The target is a pyridoxamine 5'-phosphate oxidase family protein from Haloarculaceae: MRELSDEAVVEILTENGIGVLALSSPTGNPYPIPVAFGYDPASDSLAFHLSESDGSRKHRALRADANVGFTVYEETEPRSVWRSVIVTGTLVETTYSDVEPALASLASNTQFAPNPVSWDDTSTTTPYELRIDDWSGREFRVG

The starting design is a 63-residue minibinder: SDAEEIEALYYTIIQLKFAIESLKRQLASGSQGDPKTLRLLIRIAQEAIRLIKEYLERRRRAQ

Backbone model:
């Protein structure tokens, strides 16, 4: 296992669109959720399009503690190398005007069907930005 | 309101970019729709994005 450069971390965040957001619950138990995300290296913006409902577990977790973890995994070709990124920081509600480039970059990452977080109408979906405190990348090779 | 309209327009830009990428995938596959029609739809969506961004810029200057 080796540590990745910042350039490799940027590549992984730019080329992927699904990761796992780790939230704290009010009781302190971890609450991981799969999320769609976008990253714009020009603005260093890491953004999420999260659906919300009154009383949702993720909404209650964020109200209690906005500190979050986020991870992305990928298997590179020829499927003998895995790379991962871990990001820590604060998840805050924002506006589409602030994070449009990051969220739009998700469209270029065609690994999934059209944006799964927009299946509800826009009144139930809110953009969030992860204000990055720190990140790290790792690489694992097989053989 | 003005803020709600601006947010809706940025959301529209995002959705148009998703549509463009979907059309590009259809064009690349060669198995869906007429290629000339697909290319036209991509151009229309790209132009719509450009016009929305110009409107948003003019709106910002007027404030």

The site is a mostly helical stretch of the target, where Tyr96, Leu103, Ala104, Leu106 and Ala107 offer nonpolar surface beside the charged Glu100. The binder lays its first helix along it, with Glu7 hydrogen bonding at one end, Tyr10, Ile14 and Phe18 packing on successive turns, and Lys17 forming a salt bridge to target Glu100. All structures and outcomes here are computed predictions, untested by experiment. Each design is compared with the incumbent, the best one so far.

Does A3E/Y11F bind more poorly than the starting design? No, predicted binding is comparable, and the start remains the incumbent. Binder position 3 makes no steady contact with either side chain. Phe11 rests against target Tyr96 and Thr122 just as the tyrosine does, suggesting that the hydroxyl adds little.

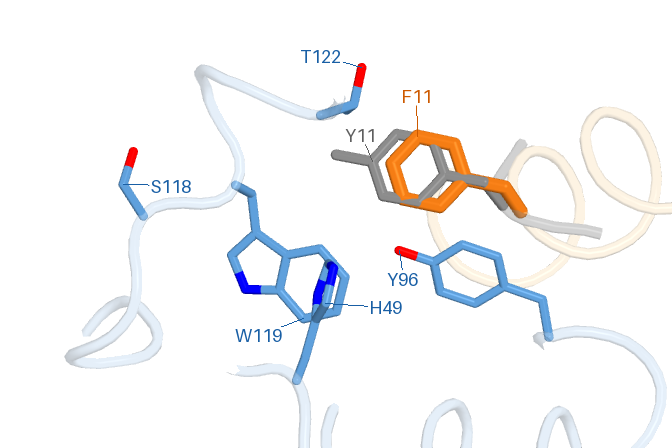
Y11F near target Tyr96 and Thr122, with the old side chain gray, the new one orange and target residues blue. Each close-up shows one of several predicted models, with close polar atoms joined by dashes; the text goes by what most predictions agree on, which may be fewer bonds.

Does Y11S/E21A raise binding? It does, by a large predicted margin, and becomes the incumbent. Ser11 keeps target Tyr96 but gives up Thr122, while position 21 moves from target Ala107 to Gln111. The binder shifts, so that its Ile14 reaches target Ala104, its Arg25 hydrogen bonds to the backbone of target Thr110, and its Lys53 takes over the salt bridge from Lys17. Smaller side chains may let the helix settle better, though neither replacement can be credited alone.

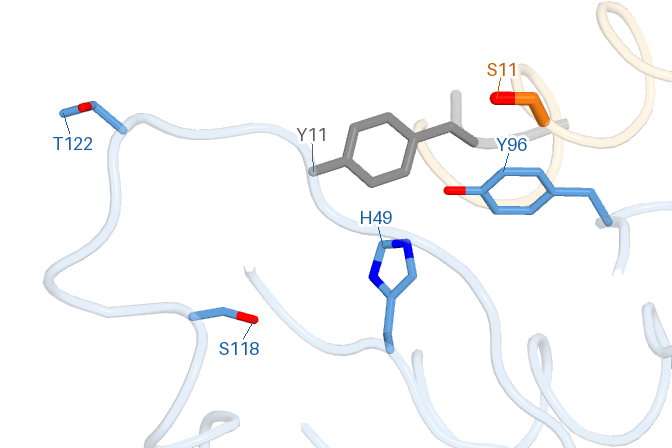
Y11S beside target Tyr96, Ser118 and Thr122.

Would E7D/I14V lose grip on the target? Yes, its modelled grip loosens greatly. Asp7 keeps the hydrogen bonds to the backbone of target Tyr96 and Ser97 but loses the one to the serine side chain. Val14 touches target Glu100 in place of Ala104, and the salt bridge reverts to binder Lys17. Each replacement removes a carbon, so lost reach is a plausible cause.

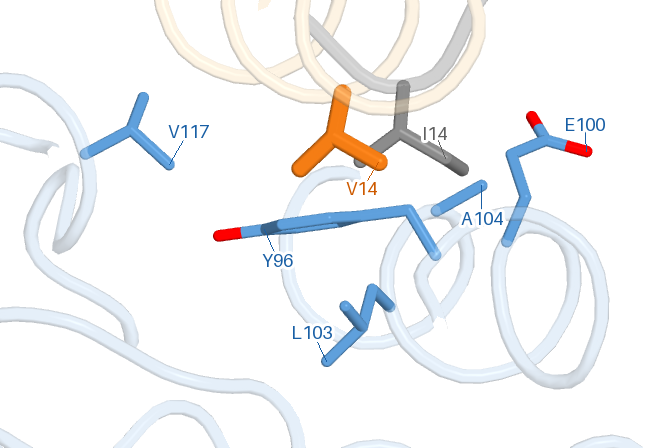
I14V among target Tyr96, Glu100, Leu103 and Ala104.

Is there any binding benefit from Q15F/R25H? None, as it is predicted to be a large liability. Position 15 only grazes the target, at His49 and Tyr96 before and Trp119 after. His25 loses the hydrogen bond to target Thr110 and merely brushes Gln111, probably because histidine cannot span the distance that arginine does.

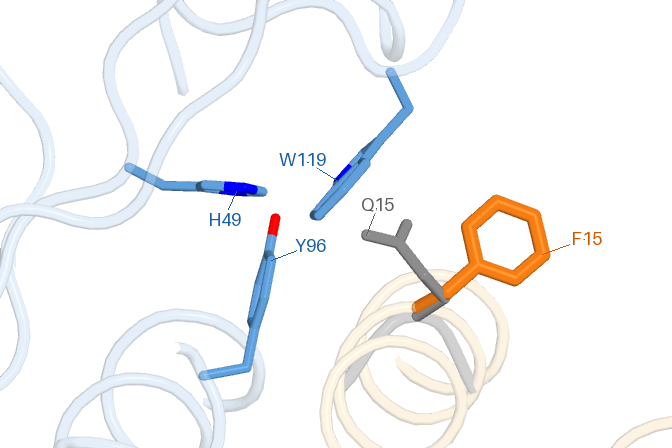
Q15F with target His49, Tyr96 and Trp119.

Does S11K/K17F disrupt association with the target? No, predicted association improves, and both replacements join the incumbent. Position 11 still lies against target Tyr96, and position 17 against target Ala104, so the contacts alone do not explain the gain. Lys17 has already lost its salt bridge, and a phenyl ring may suit the target's alanine better than an unpaired charge, but Lys11 could also contribute.

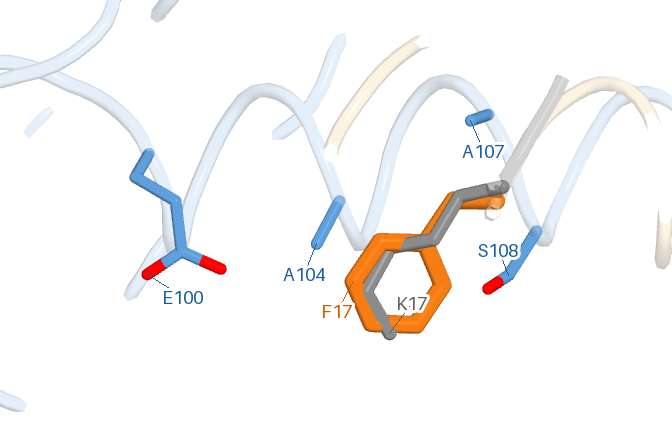
K17F near target Glu100, Ala104 and Ala107.

What is the call on F17Y/A21M: keep, cut or indifferent? Cut, because computed binding worsens. Tyr17 hydrogen bonds to target Glu100 and spreads onto Leu103 and Ala107, while Met21 trades target Gln111 for Leu106. The binder shifts, and its Glu7, Ile14 and Phe18 lose their packing against target Tyr96, Ala104 and Ala107, respectively. The new contacts apparently fail to repay those they displace.

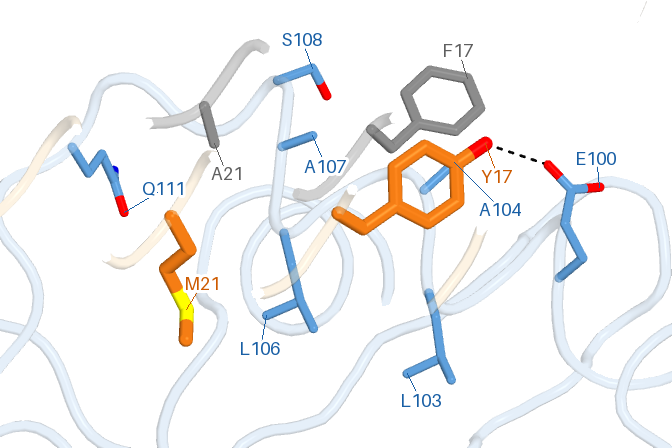
F17Y/A21M with target Glu100, Leu106, Ala107 and Gln111.

Is K11V/A21L a poorer binder than the incumbent? Yes, it is predicted to be far poorer. In the incumbent, Lys11 meets target Tyr96 and Ala21 meets target Gln111, but the variant cannot be placed reliably, so its contacts are unknown. Valine is a weak helix former, and leucine may crowd a spot where alanine fits.

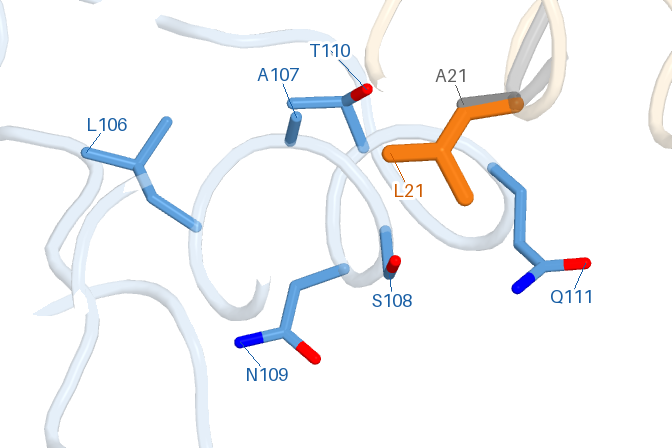
A21L laid onto the incumbent's pose, near target Ala107, Thr110 and Gln111.

Does F18Y/R25Q strengthen binding? It doesn't, and expected binding falls sharply. Tyr18 keeps target His49 and Leu106 but exchanges Ala107 for Trp119. Gln25 holds neither of the arginine's target partners, Thr110 and Gln111. The cost could come from that loss, from putting a hydroxyl into a largely nonpolar patch, or from both.

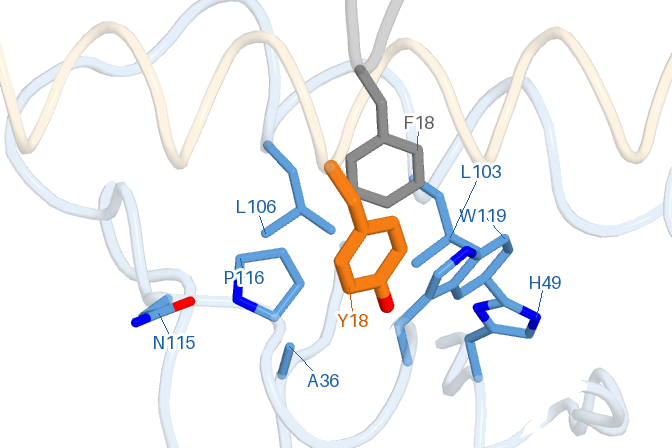
F18Y among target His49, Leu106 and Trp119.

If E7V/F17L were made, would its hold slacken? Yes, severely, according to the prediction. No trustworthy bound arrangement emerges, leaving only chemistry to reason from. A valine side chain cannot make the hydrogen bonds that Glu7 forms with target Tyr96 and Ser97, and leucine may cover target Ala104 differently from Phe17.

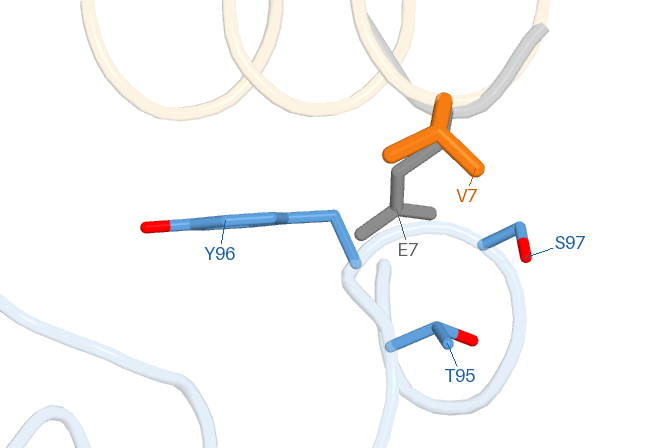
E7V laid onto the incumbent's pose, beside target Thr95, Tyr96 and Ser97.

Does binding gain anything from I14V/R25A? No, the pair is a predicted liability. Val14 picks up target His49 but again misses Ala104, and Ala25 makes no lasting contact in place of the bond to target Thr110. The binder shifts, giving its Phe17 more packing while its Ala21 and Lys24 leave target Gln111. That end of the helix seems to lose its tether.

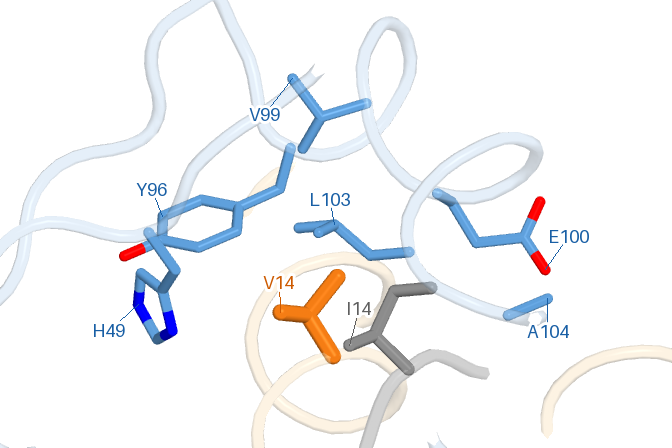
I14V with target His49, Tyr96, Leu103 and Ala104.

Does K11F/K53R interfere with association? Yes, modelled association is badly disrupted. Phe11 still touches target Tyr96, and Arg53, on the binder's second helix, retains the salt bridge to target Glu100. With the partners unchanged, the contacts do not account for the drop.

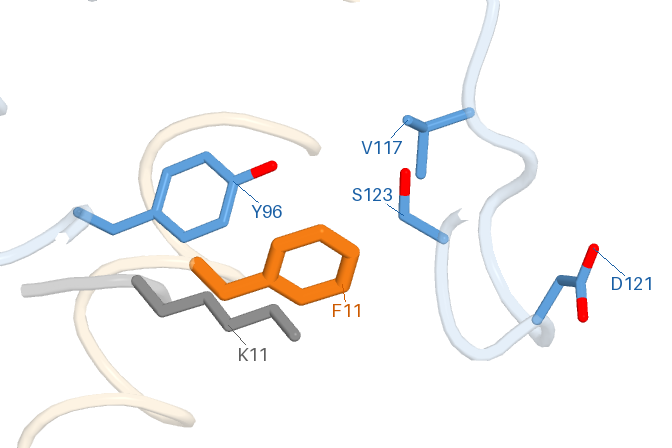
K11F near target Tyr96, Val117 and Asp121.

Should R25L/K53H be kept, cut or shrugged at? Cut, since predicted binding is much worse. Leu25 leaves target Thr110 and Gln111 for Pro114, and His53 offers target Glu100 a hydrogen bond in place of a salt bridge. The binder also moves, shedding some packing at its Glu7, Ile14 and Phe18. Leucine is nonpolar and histidine mostly neutral, so both may be poor substitutes for long, charged side chains.

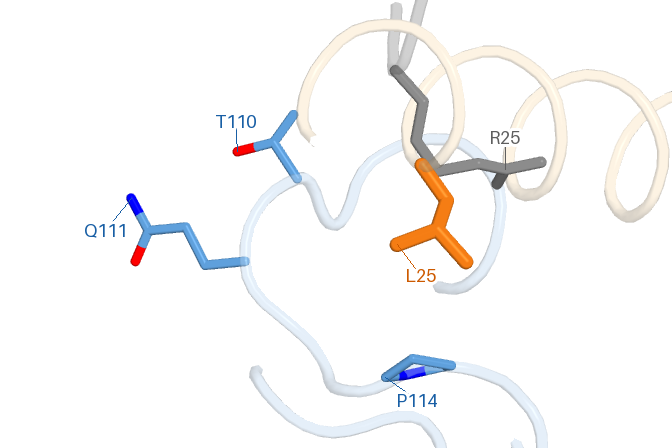
R25L beside target Thr110, Gln111 and Pro114.

Is it true that Y10L/K11V binds less well than the incumbent? Yes, far less well in the model. Tyr10 normally lies across target Tyr96, Ser97 and Glu100, with binder Lys11 also against that tyrosine, but the variant's placement is too uncertain to read. Losing the broad ring may matter, as may the valine, which appears in an earlier design with similar trouble.

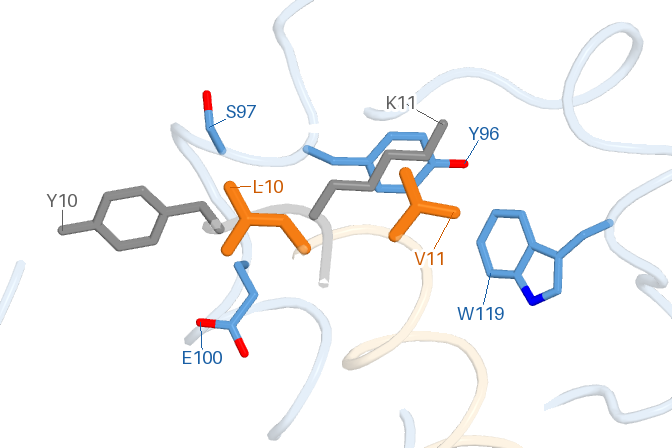
Y10L/K11V with target Tyr96, Ser97 and Glu100.

Does F17K/A21D increase binding? No, it lowers predicted binding steeply, with no dependable pose to inspect. Both replacements put charges where nonpolar side chains meet target Ala104 and Gln111. Earlier incumbents dock with Lys17, which casts more suspicion on Asp21, although this design does not isolate it.

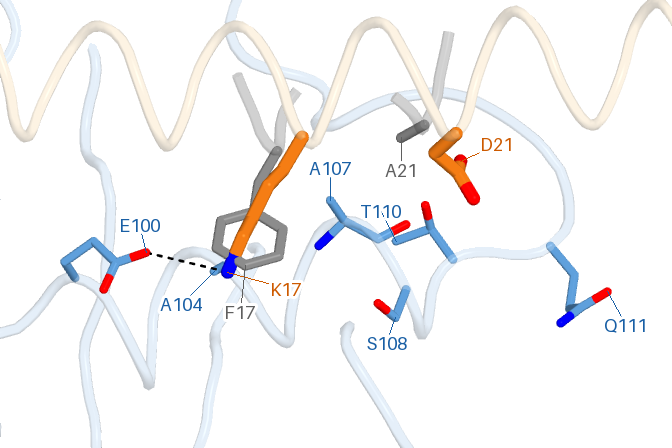
F17K/A21D near target Ala104, Ala107 and Gln111.

Would I14M/R25Q loosen the binder's grip? Yes, the computed grip is much weaker, and where the variant sits is unclear. Ile14 nestles among target Tyr96, Glu100, Leu103 and Ala104, a space that flexible methionine may fill less neatly. Glutamine may again be too short to reach target Thr110.

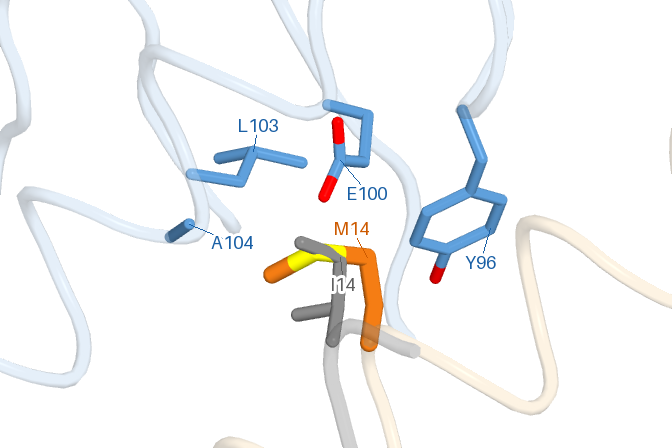
I14M among target Tyr96, Glu100, Leu103 and Ala104.

Is any benefit to be had from I14Y/R25Y? None, and the predicted penalty is large. Tyr14 gains a hydrogen bond to target His49 but abandons Glu100 and Ala104. Tyr25 loses the bond to target Thr110 and only skims Gln111, while binder Phe18 comes away from target Leu106. The rigid rings may be the wrong shape for these spots.

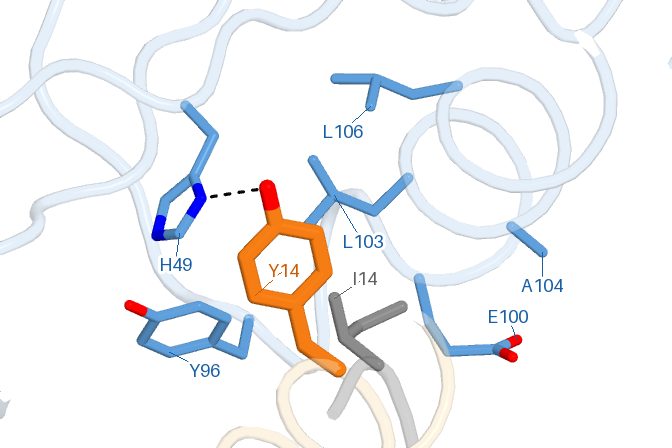
I14Y with target His49, Tyr96 and Leu103.

The best design overall carries Y11K/K17F/E21A relative to the start and is predicted to bind far better, with a confidently modelled interface: SDAEEIEALYKTIIQLFFAIASLKRQLASGSQGDPKTLRLLIRIAQEAIRLIKEYLERRRRAQ

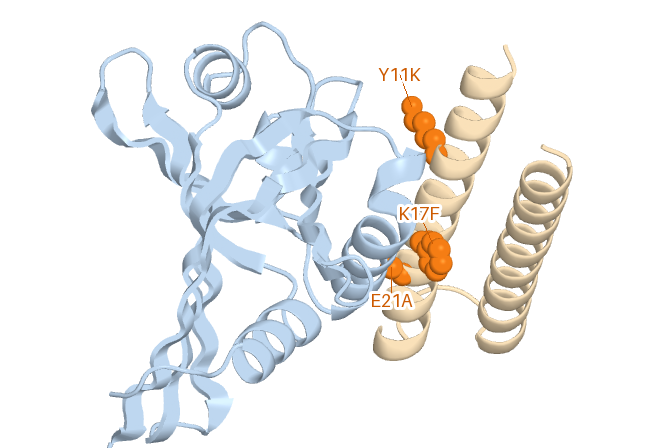
The whole final complex, with the target pale blue, the binder pale orange and the side chains of Y11K/K17F/E21A as orange spheres.

For this target, the predictions favor a helix with a nonpolar middle and hydrogen bonds at both ends. At one end, binder Glu7 engages target Tyr96 and Ser97, and at the other, binder Arg25 reaches the backbone of target Thr110. Between them, the binder's aromatic Tyr10, Phe17 and Phe18 and branched Ile14 cover the target surface from Tyr96 to Ala107. The favored binder also has a small alanine at 21, a lysine at 11, and Lys53 to pair with target Glu100.

Because the replacements come in pairs, the warnings about single positions are inferences. The predictions disfavor designs that shorten Glu7, reshape Ile14, replace Tyr10, Arg25 or Lys53, add hydroxyls at 17 or 18, put valine at 11, or bring bulk or charge to 21. Extra contacts appear to be worth little when they displace the ones that hold the helix in place.